A nanobody against 2-hydroxychromene-2-carboxylate isomerase

Our starting design is a nanobody of 119 residues that sits against helices and loops of 2-hydroxychromene-2-carboxylate isomerase from Pseudomonadota. Every structure and outcome we discuss is computed, not measured.

The target sequence: MPAKTLEFIFDLVSPNAYLAWWPMKDMLARTGATLEITPVLLGGMHKLTGNAPPMIRDADVKGKVEYGFLEMRRFVAKHGLDRFALPQPFPFPTMTLQRMLLAVEGAERIALAEHLLVAIFERGLDVTDPAALGADLAAGGFDAAALAEAAQDPAIKQRLADNTAAAVERGAFGIPTWFVGSEMFFGKERLGQIEDELAG

The starting nanobody: EVQLVESGGGVVQPGGSLRLSCAASGFWFGVFGMSWVRQAPGKGPEWVSWISIIGRRTFYADSVKGRFTISRDNSKNTLYLQMNSLRPEDTALYYCATDREGRRPFDSSSQGTLVTVSS

Predicted starting complex, target first:
């Protein structure tokens, strides 16, 4: 039974990426699957697909935004994610952060992604403050100066744009999105289906 | 438009109680952790308490632990602060916020609610 790869189409701006992260880690431990993170820009994905944040997209459907919040709180309660809260400001720019993720690979990328998810959605780090971001990265054991320099690299800028376009070409329209081979899954509520695919 | 409207303040004797409310509208109340913040006359803002989005985690400043209780009702978009055993030092303008530094949602228009504990 060969180990499978779970590809996560990922942008730090998504509260649902944070919420899915923790039960996803449990699922990876149960299945033995390998995680690959593909950094993209959600804003670029929305532009390419005509999608929008749920609060904009669903604003004219009475009750739908409120139901989304109810379901988010149910997910928090079910998985014990009580440290979660939206940061101020929200939304926040992630282009530099997503380029930093591309500057590292494998286990280091996963560690950096988790660190930043916690910093943002549990500690409320204001990522628009470069000094605060740099200090938080250093406190997590990351080379903040090297990451900041790499985020300016034209090749990394191009890879982020290419990743975003390629994800859309494969059918992705939002985050969280995962792939198991060619099988696409969207939404934090799909982790059960993803687990079945990984086991199967 | 984002609004946070505080109420329930007033004049009370030391040892008394008050219950503050913060009615929220125009933003995503149920997915923000919420704080109460107070500002005494001539002083800077002081964080009082924080509550997680579903209410299972709460934190308090040492000066109010055991006397104040933060709660929320997400079905009513309302935050509460039950204040017991009030002291003259609790005299302040109280307001709700979305972080511990007293930062409010964009476009909030409320002035807070005044609590005066007279001795």
């Amino acid at each position: 039974m060969p180990a499978k790869t779970l590809e996560f189409i990922f942008d730090l701006v998504s509260p649902n990426a944070y919420l899915a992260w923790w039960p996803m880690k449990d699922m990876l431990a149960r299945t033995g699957a390998t995680l690959e993170i593909t950094p993209v820009l959600l804003g670029g994905m929305h532009k390419l697909t005509g999608n929008a944040p749920p609060m904009i997209r669903d604003a004219d459907v009475k009750g739908k935004v409120e139901y989304g919040f109810l379901e988010m709180r149910r997910f928090v309660a079910k998985h014990g994610l009580d440290r979660f809260a939206l940061p101020q400001p929200f939304p926040f720019p992630t282009m530099t952060l997503q380029r930093m993720l591309l500057a590292v690979e494998g286990a280091e990328r996963i560690a950096l992604a988790e660190h930043l998810l916690v910093a943002i959605f549990e500690r409320g780090l204001d990522v628009t403050d470069p000094a605060a971001l740099g200090a938080d990265l250093a406190a997590g054991g990351f080379d903040a100066a090297a990451l900041a320099e790499a985020a300016q690299d034209p090749a990394i800028k191009q890879r982020l744009a290419d990743n975003t376009a390629a994800a859309v070409e494969r059918g992705a329209f939002g985050i969280p999105t995962w792939f198991v081979g060619s099988e696409m899954f969207f939404g934090k509520e799909r982790l059960g289906q993803i687990e079945d695919e990984l086991a199967g | 438009e984002v609004q946070l409207v505080e109420s329930g303040g007033g004049v009370v004797q030391p040892g008394g109680s008050l219950r503050l409310s913060c009615a929220a509208s125009g933003f995503w109340f149920g997915v923000f952790g919420m704080s109460w913040v107070r500002q005494a006359p001539g002083k800077g803002p002081e964080w009082v308490s924080w509550i997680s989005i579903i209410g299972r985690r709460t934190f308090y400043a040492d000066s109010v632990k055991g006397r104040f209780t933060i709660s929320r009702d997400n079905s009513k978009n309302t935050l509460y602060l039950q204040m017991n055993s009030l002291r003259p030092e609790d005299t302040a303008l109280y307001y709700c916020a979305t972080d511990r530094e007293g930062r409010r949602p964009f476009d909030s228009s409320s002035q807070g609610t005044l609590v005066t504990v007279s001795s």

Numbering runs sequentially along each chain and follows no antibody scheme. In the nanobody's first binding loop, W28 lies against the target's M55, F69, L86 and F90, while V31 and F32 share parts of that hydrophobic patch. In its second loop, I53 and I54 cover a neighbouring surface, and R56 and R57 reach the target's D82.

We begin with the nanobody replacement I54Y, and computed binding goes down sharply. Isoleucine fits against the target's R73, V76, A77 and D82, whereas with tyrosine the complex cannot be placed reliably. The ring is probably too bulky for this spot.

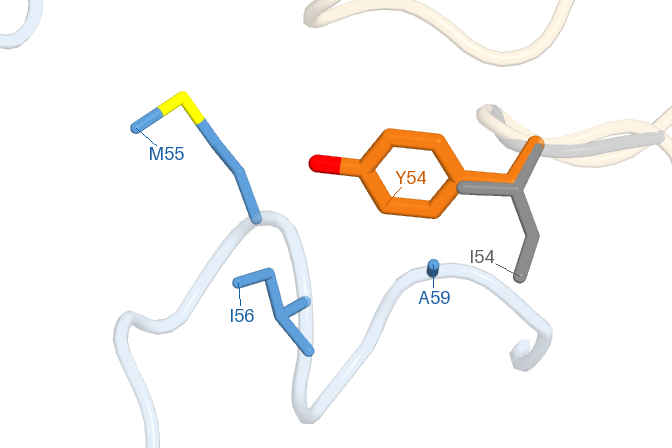
I54Y near target M55, I56 and A59, with the old binder laid onto the new pose, the old side chain gray, the new one orange and target residues blue. Here and below, any dashes link polar atoms that lie close in one sampled model; the description keeps to bonds found in a majority of the models.

Next is V31P, which ranks far lower than the start. Valine touches the target's F69 and L86, and its backbone hydrogen-bonds to that of L86. Proline restricts the backbone and has no amide hydrogen, either of which could explain why no convincing pose emerges.

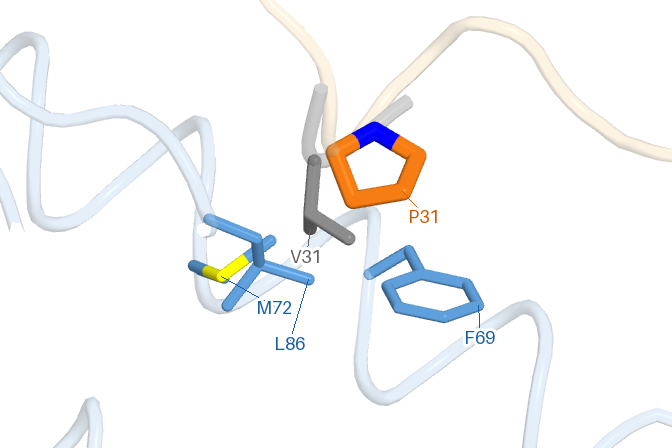
V31P with target F69, M72 and L86.

With I53E, computed binding drops steeply. Isoleucine rests on the target's F84 and A85, and glutamate leaves the docking uncertain. The likely cost is burying a charge where hydrocarbon used to sit.

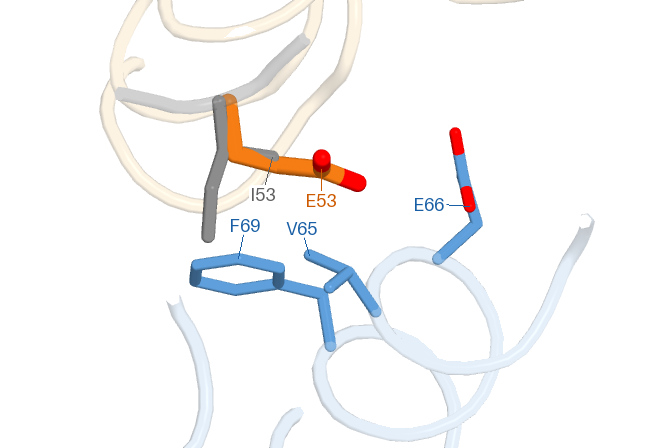
I53E near target V65, E66 and F69, with the old binder overlaid on the new pose.

The R56F variant also ranks far lower. Arginine lies along the target's A77 and D82, giving a hydrogen bond to the A77 backbone and forming a salt bridge with D82. Phenylalanine can supply neither polar interaction, and the prediction settles on no dependable arrangement.

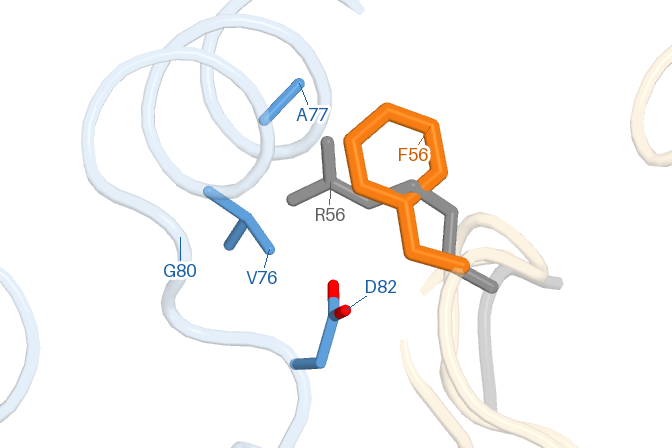
R56F with target V76, A77, G80 and D82.

Back at position 54, I54R sends computed binding far down. Isoleucine's fit against the target's V76 and A77 gives way to an unreliable pose. A long, charged side chain seems a poor substitute for a compact hydrophobic one, especially beside the target's positive R73.

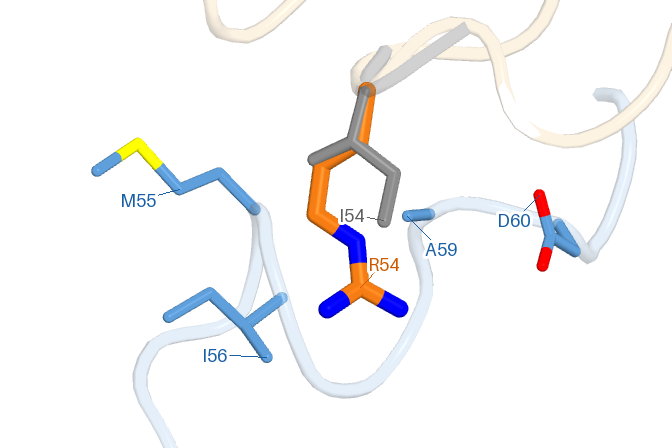
I54R near target M55, I56, A59 and D60, with the old binder overlaid on the new pose.

R56H ranks much lower than the start. Histidine is polar, but shorter than arginine and mostly neutral, so it probably cannot both reach the target's A77 backbone and pair with D82. Again, the nanobody's placement is uncertain.

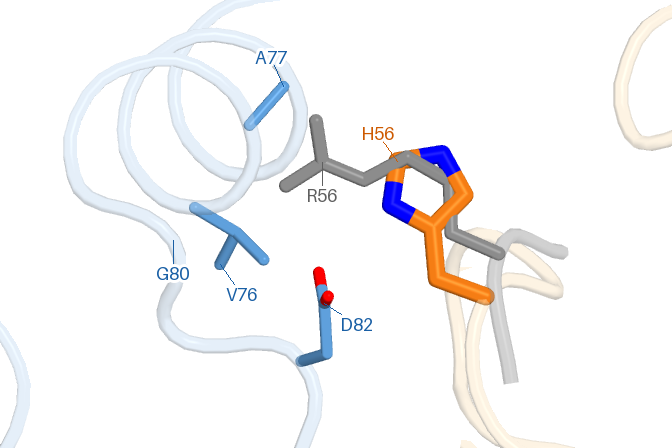
R56H beside target V76, A77, G80 and D82.

Now take F32Y: computed binding goes up, and this variant becomes the running best. Both rings lie against the target's L86. Tyrosine adds a hydroxyl, which may suit a partly exposed position, but the contacts themselves do not explain the gain.

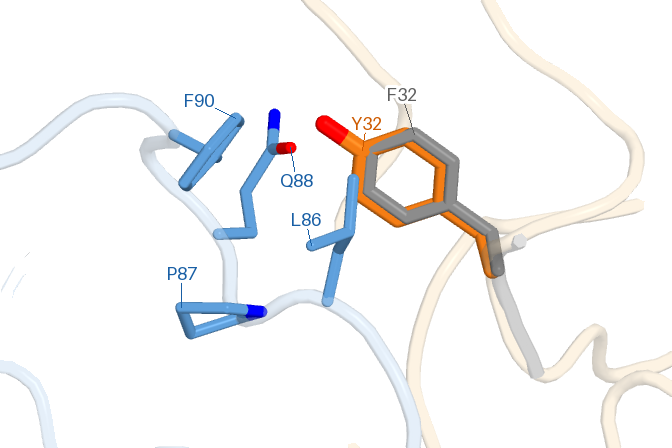
F32Y with target L86, P87, Q88 and F90.

On that background, W28Q ranks far lower. In the running best, tryptophan covers the target's M55 and F69, while the glutamine variant has no trustworthy pose. A small polar amide presumably cannot stand in for a broad ring on these greasy side chains.

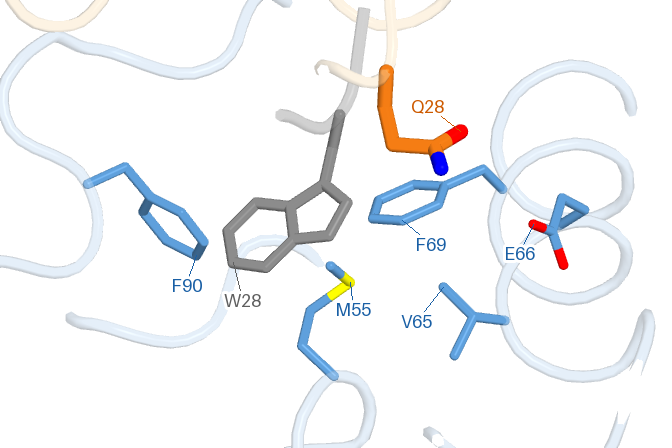
W28Q with target M55, V65, E66, F69 and F90.

In the nanobody's third loop, F106M leaves computed binding about the same, so we keep phenylalanine. It only grazes the target's Q88, and methionine makes no consistent contact. There seems to be little to lose here.

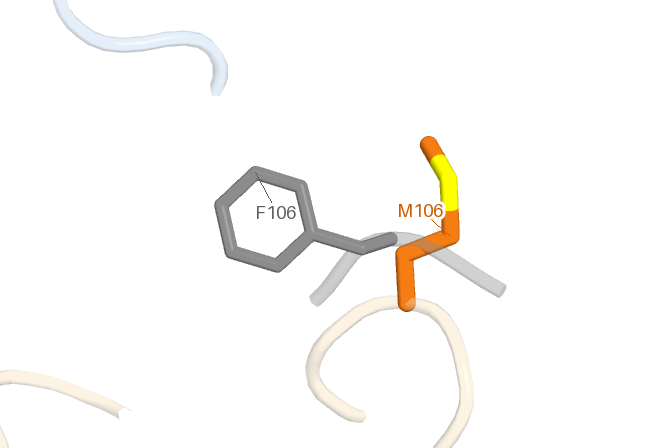
F106M, with no target residue near enough to draw.

F106T likewise ranks about level with the running best and is not kept. Threonine brushes the target's Q88 as lightly as phenylalanine does. Tolerance of such different side chains suggests a position at the margin of the interface.

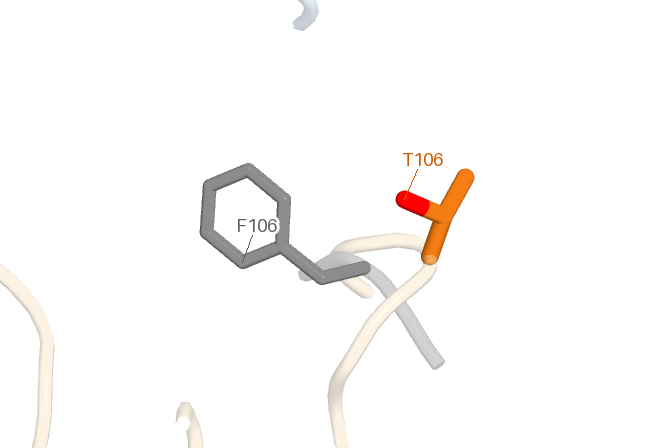
F106T, with no target residue within drawing range.

With W28E, computed binding goes down. Glutamate keeps tryptophan's contact with the target's F69 but loses M55, while the nanobody's I53 picks up target V76. Reduced hydrophobic cover would account for both replacements at position 28, though not for glutamate's milder loss compared with glutamine.

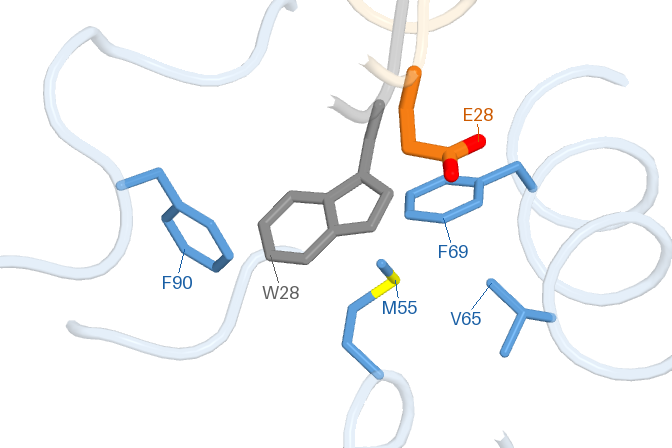
W28E with target M55, V65, F69 and F90.

The next variant, G33I, ranks higher, and the replacement joins F32Y in the running best. Like glycine, isoleucine only skims the target's A85. The new contacts appear elsewhere: the nanobody's R100 hydrogen-bonds to the backbone of target E122, and its P105 settles against target Q88. The benefit may therefore be indirect, with the added bulk repositioning the third loop.

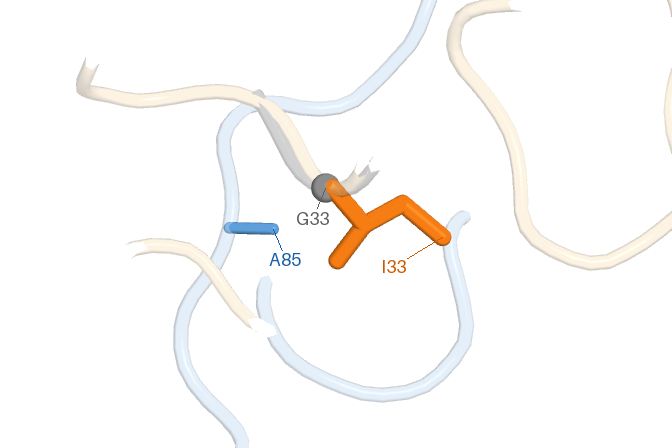
G33I beside target A85.

Adding V31M raises computed binding, and we carry it forward too. Methionine retains valine's contacts with the target's F69 and L86, including the backbone hydrogen bond, and also reaches M72 and F84. Its longer, flexible side chain appears to fill hydrophobic space that valine leaves empty.

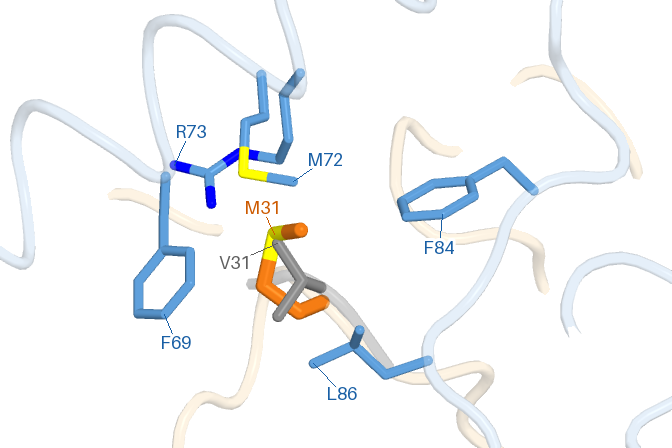
V31M with target F69, M72, R73, F84 and L86.

I53E comes up again, now on this running best, and ranks far lower. Isoleucine still sits on the target's F84 and A85, and glutamate again leaves the pose unresolved. The gains in the first loop evidently cannot offset a charge here.

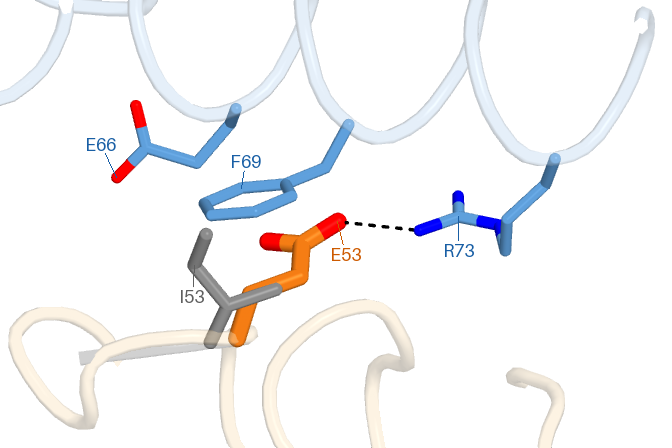
I53E near target E66, F69 and R73, with the old binder overlaid on the new pose.

With M31F, computed binding falls a long way. Phenylalanine keeps the backbone hydrogen bond and still touches the target's F69, M72 and L86, but it loses F84. Both side chains are hydrophobic, so shape is the likely difference: a rigid ring may not follow the path that methionine takes.

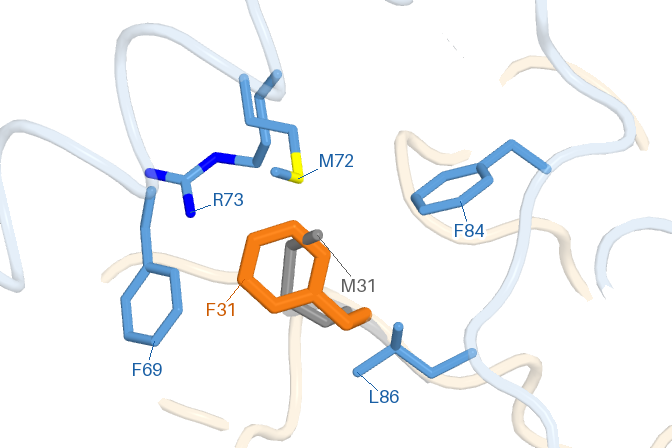
M31F with target F69, M72, R73, F84 and L86.

The I54D variant ranks far below the running best. Isoleucine lies against the target's R73, V76 and A77, while aspartate keeps only R73. The nanobody's R56 also loses its packing and salt bridge with target D82. In exchange, the nanobody's G30 and I53 engage target R73, its I33 meets target R83, and its R57 no longer holds a like charge near R83. These shifts apparently fall well short of repaying the losses.

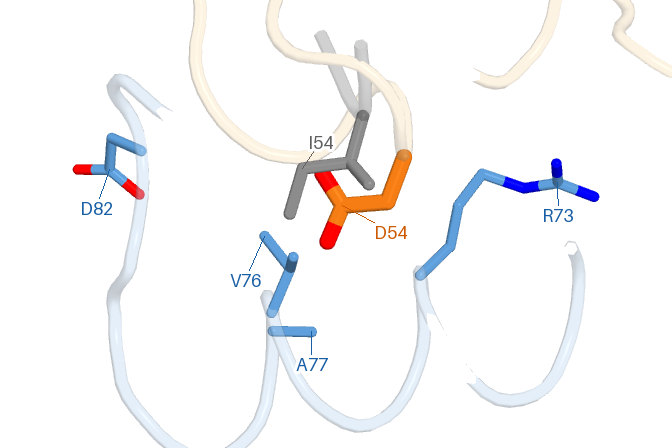
I54D with target R73, V76, A77 and D82.

The best design overall is therefore F32Y/G33I/V31M, which ranks far higher than the start and has a confidently predicted interface.

Its sequence: EVQLVESGGGVVQPGGSLRLSCAASGFWFGMYIMSWVRQAPGKGPEWVSWISIIGRRTFYADSVKGRFTISRDNSKNTLYLQMNSLRPEDTALYYCATDREGRRPFDSSSQGTLVTVSS

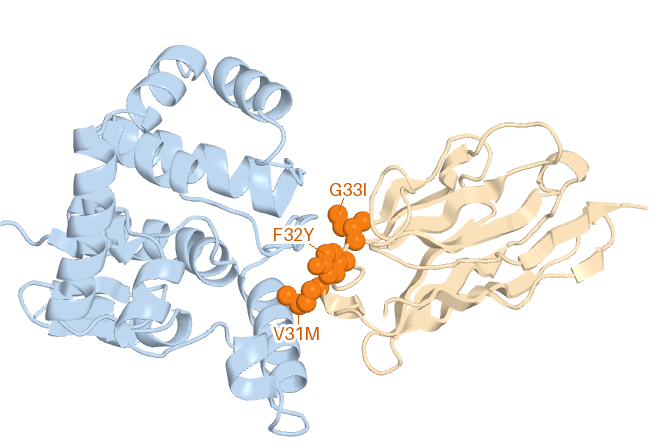
The final complex, with the target pale blue, the nanobody pale orange and the side chains of F32Y/G33I/V31M as orange spheres.

So what does this target want from a binder? On its hydrophobic patch, the predictions favor a broad aromatic side chain at nanobody position 28, over target M55 and F69. At 31 they favor a flexible methionine that reaches target M72 and F84 while keeping the backbone hydrogen bond to L86. They also prefer tyrosine to phenylalanine at 32 and isoleucine to glycine at 33, for less certain reasons.

In the second loop, the predictions favor isoleucine at 53, against target F84 and A85, and at 54, against target R73, V76 and A77. Arginine at 56 links the target's A77 backbone and D82. Nanobody position 106, by contrast, tolerates both alternatives tried. To preserve computed binding, avoid glutamine or glutamate at 28, proline or phenylalanine at 31, a negative charge at 53, either charge or a bulky ring at 54, and giving up the arginine at 56.